# Side-chain replacements at the interface of a nanobody and a YbaB/EbfC protein

The target was a YbaB/EbfC DNA-binding family protein from Pseudonocardiaceae, with the sequence: MAADESMRQVEDAVELAVRRDEQFTEARRQIDALTATERSPGGAMEVTVGSDGNVLDVRCTDQINTLSPREIADTVRSCVQRAQAGIAREVERILRATAPGDPLTEHLVANAHQAFPAPAPDEPAPEVQTSAPGRRRIGGPGNDGDDPDDDWNGRPVLSRTPR

The starting nanobody, numbered sequentially along its chain, was: QVQLVESGGGLVQPGGSLRLSCAASGRLFGFLGDIVMAWFRQAPGQGLEAVATIRDFDGSTYYADSVKGRFTISRDNSKNTLYLQMNSLRAEDTAVYYCAATDVLFRETDYWGQGTLVTVSS

Computed backbone of the complex, before any changes:
Amino acid sequence: MAADESMRQVEDAVELAVRRDEQFTEARRQIDALTATERSPGGAMEVTVGSDGNVLDVRCTDQINTLSPREIADTVRSCVQRAQAGIAREVERILRATAPGDPLTEHLVANAHQAFPAPAPDEPAPEVQTSAPGRRRIGGPGNDGDDPDDDWNGRPVLSRTPR
Amino acid sequence: QVQLVESGGGLVQPGGSLRLSCAASGRLFGFLGDIVMAWFRQAPGQGLEAVATIRDFDGSTYYADSVKGRFTISRDNSKNTLYLQMNSLRAEDTAVYYCAATDVLFRETDYWGQGTLVTVSS
Repeated sequence: MAADESMRQVEDAVELAVRRDEQFTEARRQIDALTATERSPGGAMEVTVGSDGNVLDVRCTDQINTLSPREIADTVRSCVQRAQAGIAREVERILRATAPGDPLTEHLVANAHQAFPAPAPDEPAPEVQTSAPGRRRIGGPGNDGDDPDDDWNGRPVLSRTPR
Repeated sequence: QVQLVESGGGLVQPGGSLRLSCAASGRLFGFLGDIVMAWFRQAPGQGLEAVATIRDFDGSTYYADSVKGRFTISRDNSKNTLYLQMNSLRAEDTAVYYCAATDVLFRETDYWGQGTLVTVSS
């Protein structure tokens, strides 16, 4: 198409990037394979995100039952944000190992942290531990049986890779 | 899902000036993109012509010979907006002007605006 041909003219005009493609191809493979997993401070939740920041998995423990719906929402939001920030840190490490001192590297690192900013620095970790998980079911308004049909009883509640 | 939207076109006399704007409605590419933004134009009955480009990471530019010294491309990263300042306009500059963006590192996807008409007429 004419638009394709015109865009190639632009690419030819900025040929400066050609020399860097090979070294960044391997960095892209490493980055595309990244995942990051974060746990809530009280252990109620664990979230895994992929390299795009997409949520890949959410797992809960019985401690989720000590949280209100608002606290659950806040916990999900915080875990996702921290996991995404972890992706940005790994991207930075890979890029700096790939082409240290390259101005393009610094630009791409800045982009990663802009896309996945670190959370506000006001969240110390270990407070949701309202103690033992004594409030299992909690006398919710009578829907305690509906979720077990999701087959959670036979699976680990909080699944983590062995290391 | 990201769209480019041009504005600023219109009717102007020869020797006049116009400033075109192109706003992106979101992040155009992932954080690994080496992004070039460009202005193209298409005069009646003609093909597309690349007018000017700007590379995001270092601000380097290219201009077609037909516009050198008269047009200036620039970008405001804080507003995610691309500009084309057009001075000393001539009748030959009459065209639909398009904003475009591409990733020159991985060459995956191009984005195009719908165009804005510039008419230079006495």

All structures and outcomes described here came from computational prediction, and none was measured in an experiment.

## The CDR loops and the target helices

The first variant was F57I/E108M. In the starting design, F57 in CDR2 lay against target P103, L104 and H107, while E108 in CDR3 formed a salt bridge with target R28. Predicted affinity was lower, and the nanobody could not be placed reliably. Methionine cannot form a salt bridge, and branched isoleucine may have fitted the helix surface poorly, but these effects could not be separated.

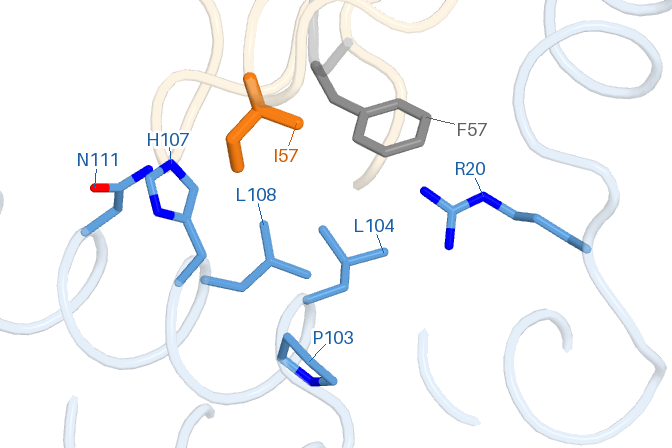
F57I near target P103, L104 and H107, with the old side chain in gray, the new one in orange and target residues in blue. Only one of the repeated predictions is pictured each time, with dashes for its possible hydrogen bonds; the discussion ignores those that don't recur across predictions.

T53I/F57M/E108W changed the same two positions together with T53, a CDR2 residue resting on target V10. Computed binding went down, leaving no dependable model of the complex. All three new side chains were hydrophobic, which suggested that added nonpolar surface did not make up for the charge removed opposite target R28.

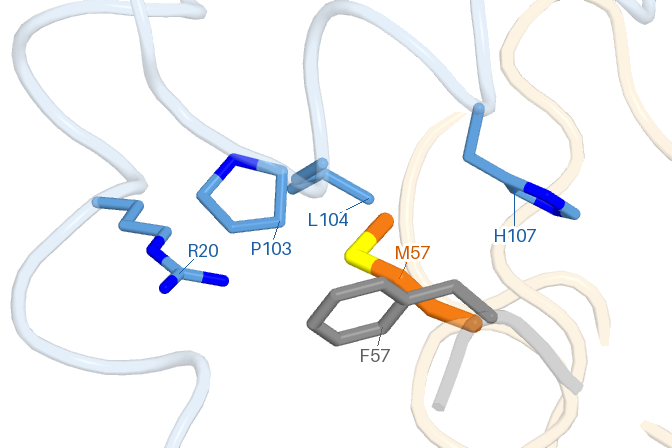
F57M, overlaid on the earlier pose, with target P103, L104 and H107.

In CDR1, L32H/D34I replaced a leucine that contacted target R28, I31 and L95 and an aspartate that only grazed target A17 and L104. The variant had lower predicted affinity, and its contacts were uncertain. A polar imidazole may have been a poor substitute for leucine against largely aliphatic neighbours.

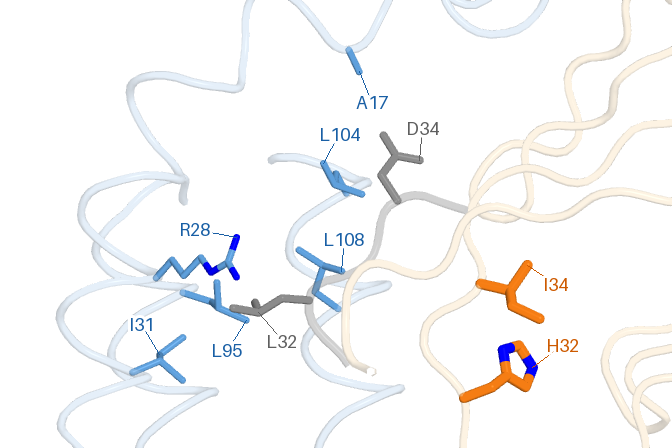
L32H/D34I, overlaid on the earlier pose, with target A17, R28, I31, L95 and L104.

R55V/D110V removed two charges that sat near like charges. R55 in CDR2 was close to target R20, and D110 in CDR3 was close to target D4 and E11 while touching M7. Computed binding fell, and no clear binding mode emerged. Relieving repulsion would ordinarily help, so the starting contacts did not explain this result.

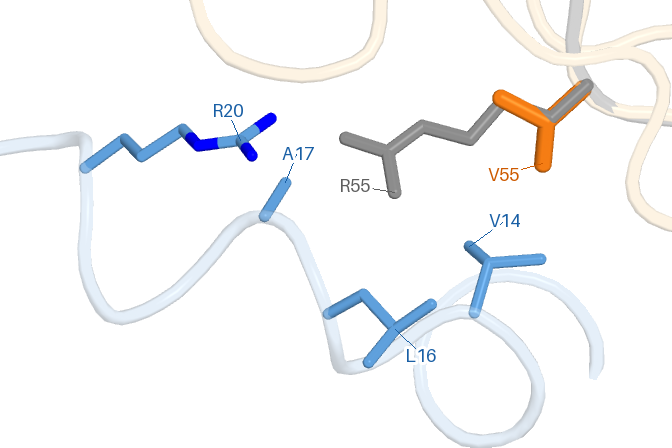
R55V, overlaid on the earlier pose, with target V14, A17 and R20.

F31V/V36W/D56H involved both CDR1 and CDR2. Binder F31 nestled among target I31, V91, N111, A112 and F116, binder V36 touched target V10, and binder D56 was hydrogen-bonded to target H107. Predicted affinity was lower than for the starting design, with no trustworthy placement. Valine may have underfilled the space around the phenyl ring, or tryptophan may have crowded the helix carrying target V10.

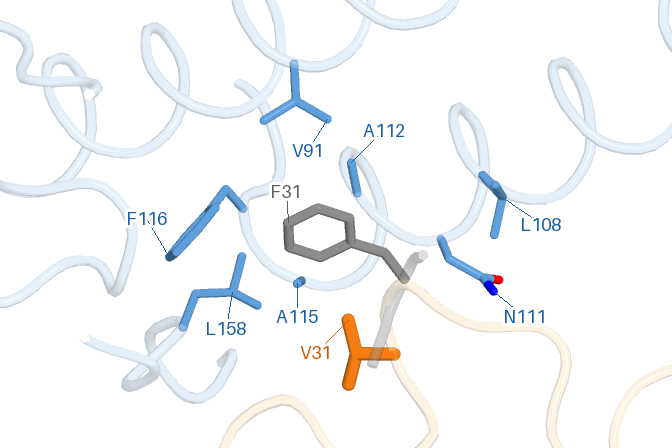
F31V with target V91, N111, A112 and F116.

R55K/L105F/R107H kept a positive charge near target R20 and altered two CDR3 residues: L105, which leaned on target F24, and R107, which brushed target E11. Computed binding dropped. The resulting geometry was uncertain, although a rigid phenyl ring might have been harder to accommodate than leucine beside target F24.

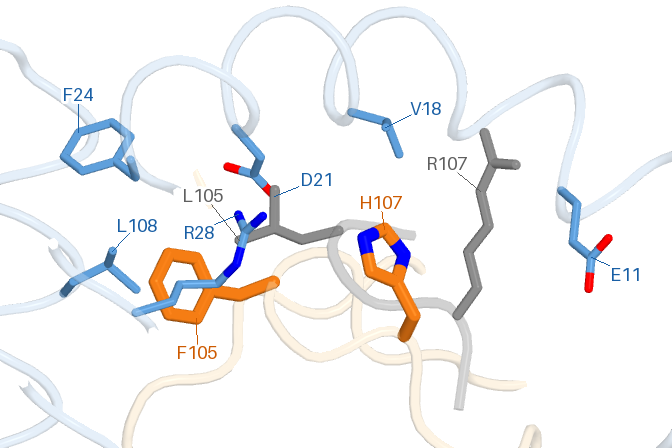
L105F/R107H with target E11, D21, F24 and R28.

Y62R/L105R/E108F replaced the CDR2 tyrosine lying on target A13 and the CDR3 partners of target F24 and R28. This combination gave lower predicted affinity and no settled orientation. It put charges at two packing positions and removed the acid from a salt bridge, any of which could have been costly.

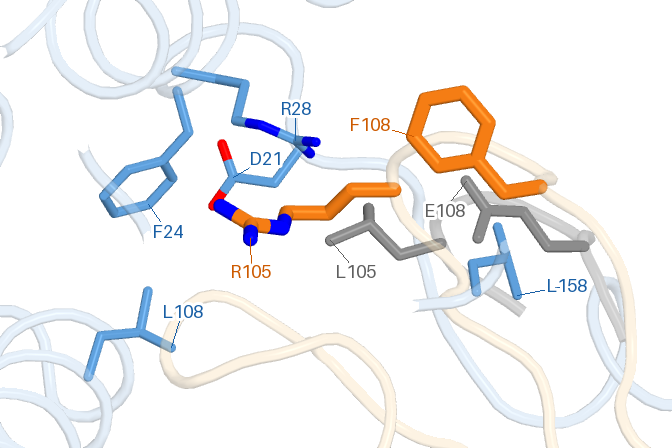
L105R/E108F with target D21, F24 and R28.

R55E/F57E made CDR2 more acidic, both beside target R20 and where phenylalanine had covered target P103, L104 and H107. Computed binding declined, and the new contacts could not be assigned. Any attraction between binder E55 and target R20 may have been outweighed by the cost of holding a carboxylate against proline and leucine.

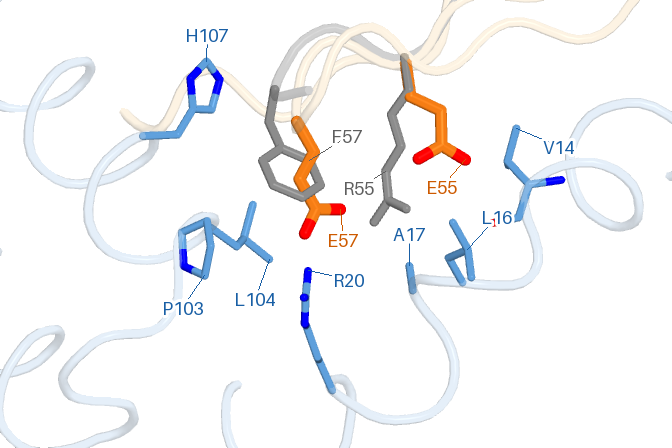
R55E/F57E, overlaid on the earlier pose, with target R20, P103, L104 and H107.

D34N/R107Y neutralised two lightly engaged binder residues, D34 near target A17 and L104, and R107 near target E11. Predicted affinity was again lower, and the complex was poorly defined. Such faint contacts offered little explanation, though the charges might have supported loop shape or longer-range attraction.

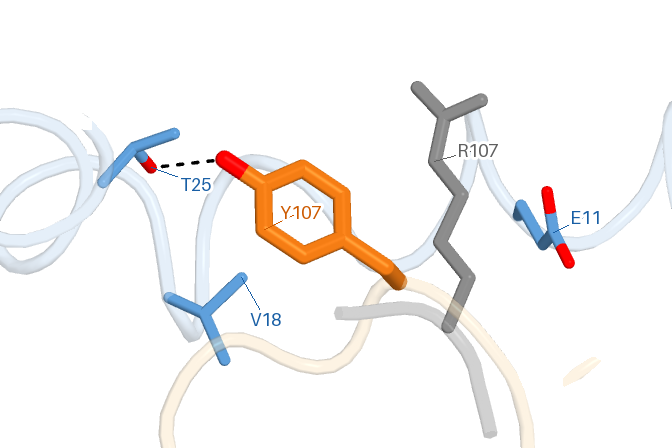
R107Y with target E11, V18 and T25.

F31L/R55Q/D56E exchanged the CDR1 ring lying among target V91, A112 and F116 for leucine, removed the charge near target R20 and lengthened the acid bonded to target H107. Computed binding went down, without a reliable structure to interpret. As with valine earlier, an aliphatic residue at binder position 31 may have lacked the broad face of an aromatic ring.

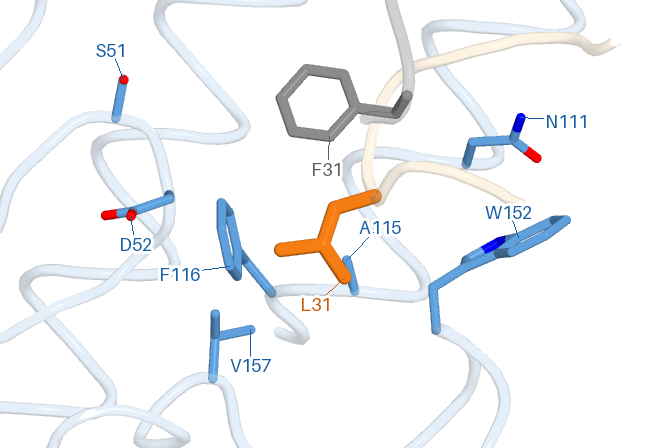
F31L with target S51, N111, A115 and F116.

D34L/L105N introduced a leucine in CDR1, where aspartate had skimmed target A17 and L104, and removed the CDR3 leucine that met target F24. The result was lower predicted affinity and an uncertain binding position, so the starting sequence remained the best design so far. A small polar amide probably made a poor partner for the target's phenyl ring.

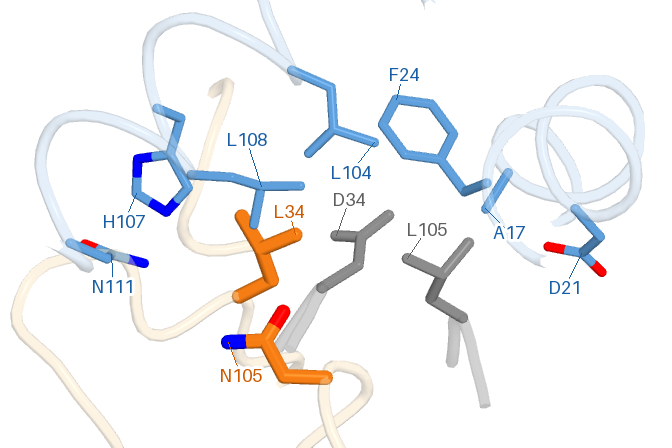
D34L/L105N, overlaid on the earlier pose, with target A17, F24 and L104.

## CDR1 and the surface around target V91 and F116

F31Y/F57M added a hydroxyl to the ring surrounded by target I31, V91, N111, A112 and F116, and replaced the ring on target P103, L104 and H107 with a flexible thioether. Predicted affinity was far higher, and this became the best design so far.

Binder Y31 formed a hydrogen bond to the backbone of S51, in a target loop, and lay against target V91, N111, A112, A115 and F116. Binder M57 kept the partners of the phenylalanine, while binder L105 gained contact with target L104. Tyrosine plausibly helped by adding a directional polar anchor while preserving aromatic packing. Neither replacement was tested alone, however, so the credit belonged to the pair.

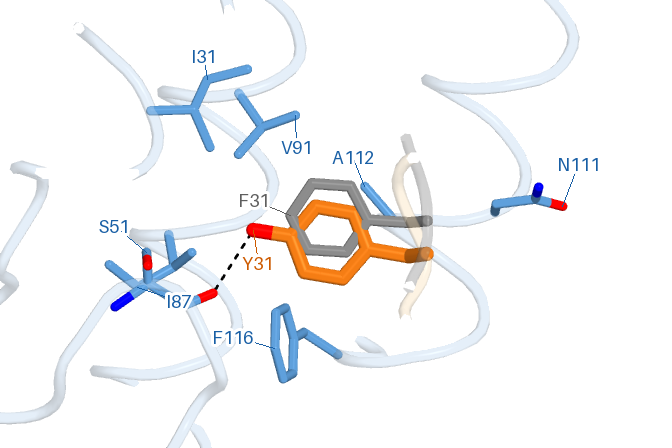
F31Y with target S51, V91, N111, A112 and F116.

On this background, L32Y/Y62M/D110W altered residues that touched target I31 and L108, target A13 and target M7, respectively. Computed binding went down, and the replacements were not kept. The nanobody shifted so that its Y32 bonded to the backbone of target S51 and contacted target I31, V91 and A112. Binder Y31 lost that bond and its packing with target V91 and N111, and instead met target D52. Binder M62 still reached target A13, but W110 found no stable partner. The second tyrosine appeared to displace the first, while the contact from position 110 was given up.

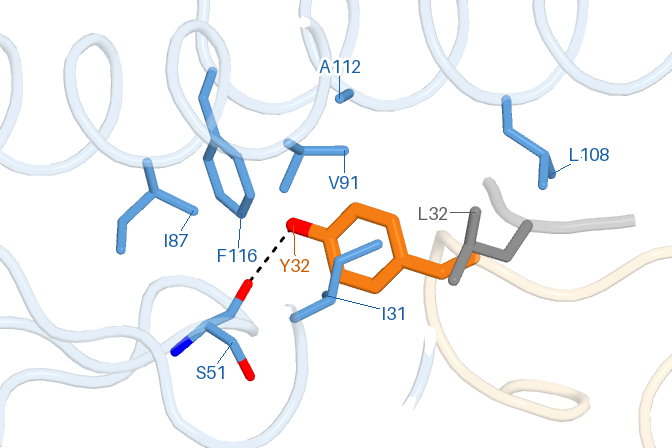
L32Y with target I31, S51, V91 and A112.

## The surfaces around target F24 and L108

G33A/F106W was also built on the F31Y/F57M design. There, G33 in CDR1 lay just within reach of target H107 and L108, and F106 in CDR3 rested against target F24 and R28. Computed binding went up, and both replacements were carried forward.

Binder W106 kept the same partners, and A33 made only glancing contact with target H107, L108 and N111. A change in orientation took binder R55 away from the like charge of target R20, although binder L105 also lost a contact with that arginine. The larger indole may have covered the target's phenyl ring and arginine side chain better, and alanine may have stiffened CDR1, but their shares were not resolved.

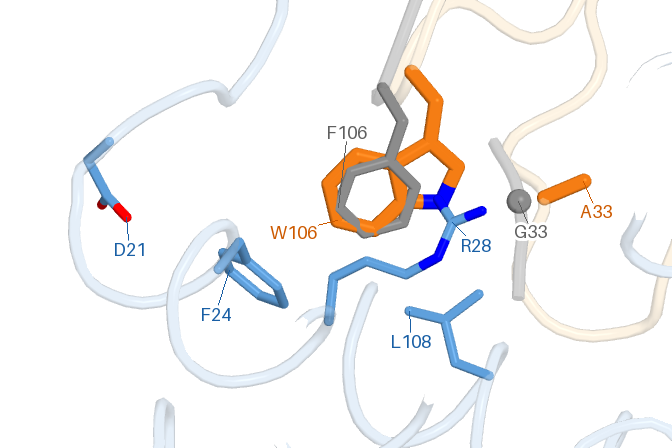
G33A/F106W with target D21, F24, R28 and L108.

A33R/Y62I then replaced the new alanine, at the edge of target H107, L108 and N111, and the tyrosine on target A13. Predicted affinity was lower than for the best design so far. In the shifted complex, binder R33 lay near target R28, and binder I62 had no persistent contact. Repulsion between the arginines and lost packing on target A13 were both plausible causes.

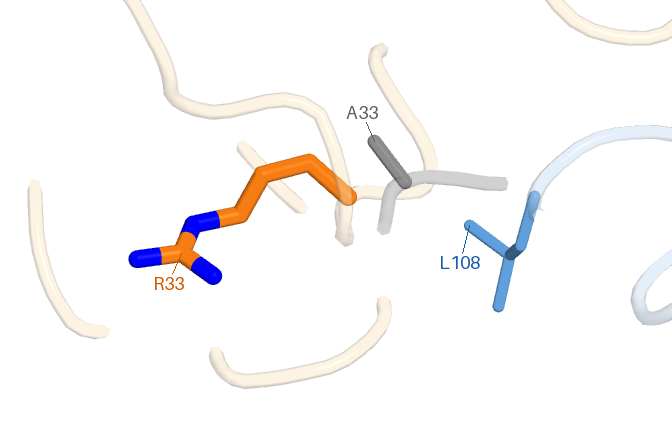
A33R with target L108.

## The periphery and the target's N-terminal helix

G30T/S60F enlarged a CDR1 residue and a CDR2 residue, neither of which had consistently touched the target. Predicted affinity was essentially unchanged, and the pair was not retained. Binder T30 remained unengaged, and F60 only grazed target A13. As the nanobody moved, its V36 gained contact with target V10 and its L32 lost contact with target L108. The new side chains were probably too peripheral to add much.

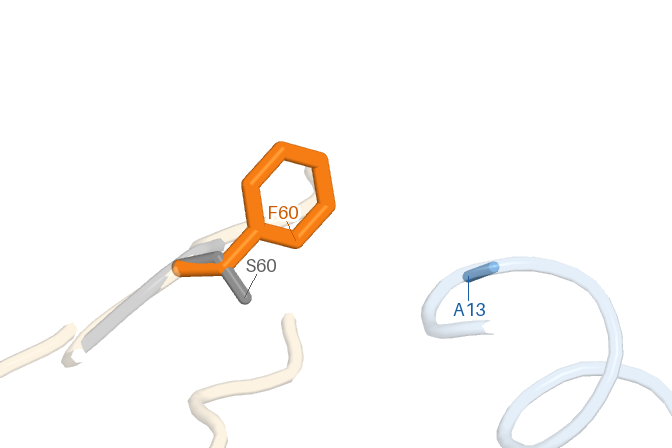
S60F with target A13, the earlier binder overlaid on the new pose.

D56E/T102F/T109S was made in the design carrying F31Y/G33A/F57M/F106W. By then, D56 in CDR2 only brushed target H107, while in CDR3, T102 touched target M7 and T109 had no regular partner. Predicted affinity was higher, and all three replacements were kept.

Binder F102 spread across target S6, M7 and V10, binder E56 lay against target H107, and S109 still made no steady contact. The nanobody resettled, bringing its V36 onto target V10 and allowing the backbones of framework L48 and A50 to form hydrogen bonds with target Q9. A phenyl ring can span neighbouring helical turns that threonine cannot, and glutamate reaches farther than aspartate, so both may have contributed. D56E had also appeared in a lower-ranked combination, and its own effect remained unknown.

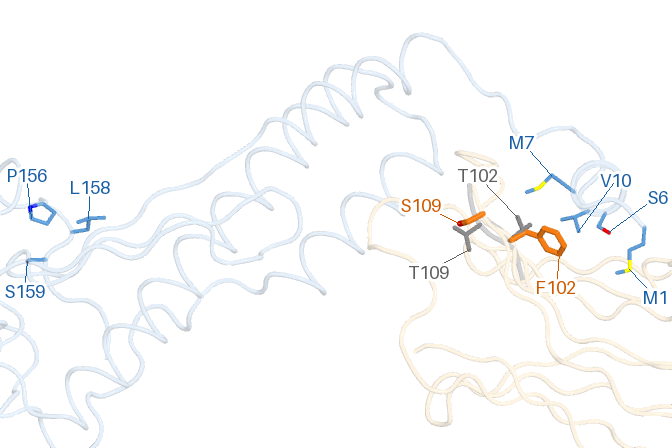
T102F/T109S with target S6, M7 and V10.

## The interface as a whole

The best design overall carried F31Y/G33A/D56E/F57M/T102F/F106W/T109S. Its predicted affinity was far higher than that of the starting nanobody, and its interface was modelled with confidence.

Its sequence was: QVQLVESGGGLVQPGGSLRLSCAASGRLFGYLADIVMAWFRQAPGQGLEAVATIREMDGSTYYADSVKGRFTISRDNSKNTLYLQMNSLRAEDTAVYYCAAFDVLWRESDYWGQGTLVTVSS

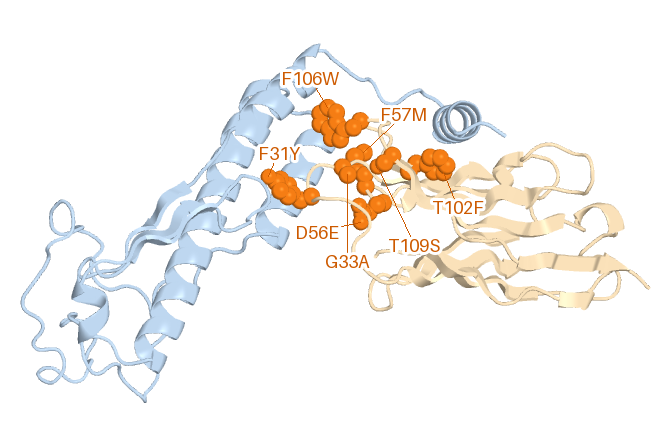
The final complex, with the target in pale blue, the binder in pale orange and side chains differing from the start as orange spheres.

Because every variant combined replacements, preferences at single positions remained inferences. The predictions favored aromatic side chains at three binder sites: Y31 against target V91, A112 and F116, with a hydrogen bond to the backbone of target S51; F102 along target S6, M7 and V10; and W106 on target F24 and R28. Around these they favored uncharged packing residues, with binder L32 on target I31 and L108, M57 on target P103, L104 and H107, Y62 on target A13, and L105 on target F24 and L104. Binder V36 and framework F40 and W112 lined the N-terminal helix, and a small alanine suited position 33. Binder E108 and R107 supplied salt bridges to target R28 and E11, respectively, while E56 reached target H107.

The predictions disfavored combinations that removed the ring at binder position 31 or the acid at 108, put polar or charged residues at 32, 57 or 105, set a competing tyrosine at 32, or placed arginine at 33 near target R28. No variant that replaced binder D34, R55 or D110 raised computed binding, so a faint contact or a nearby like charge was not sufficient reason to change a residue.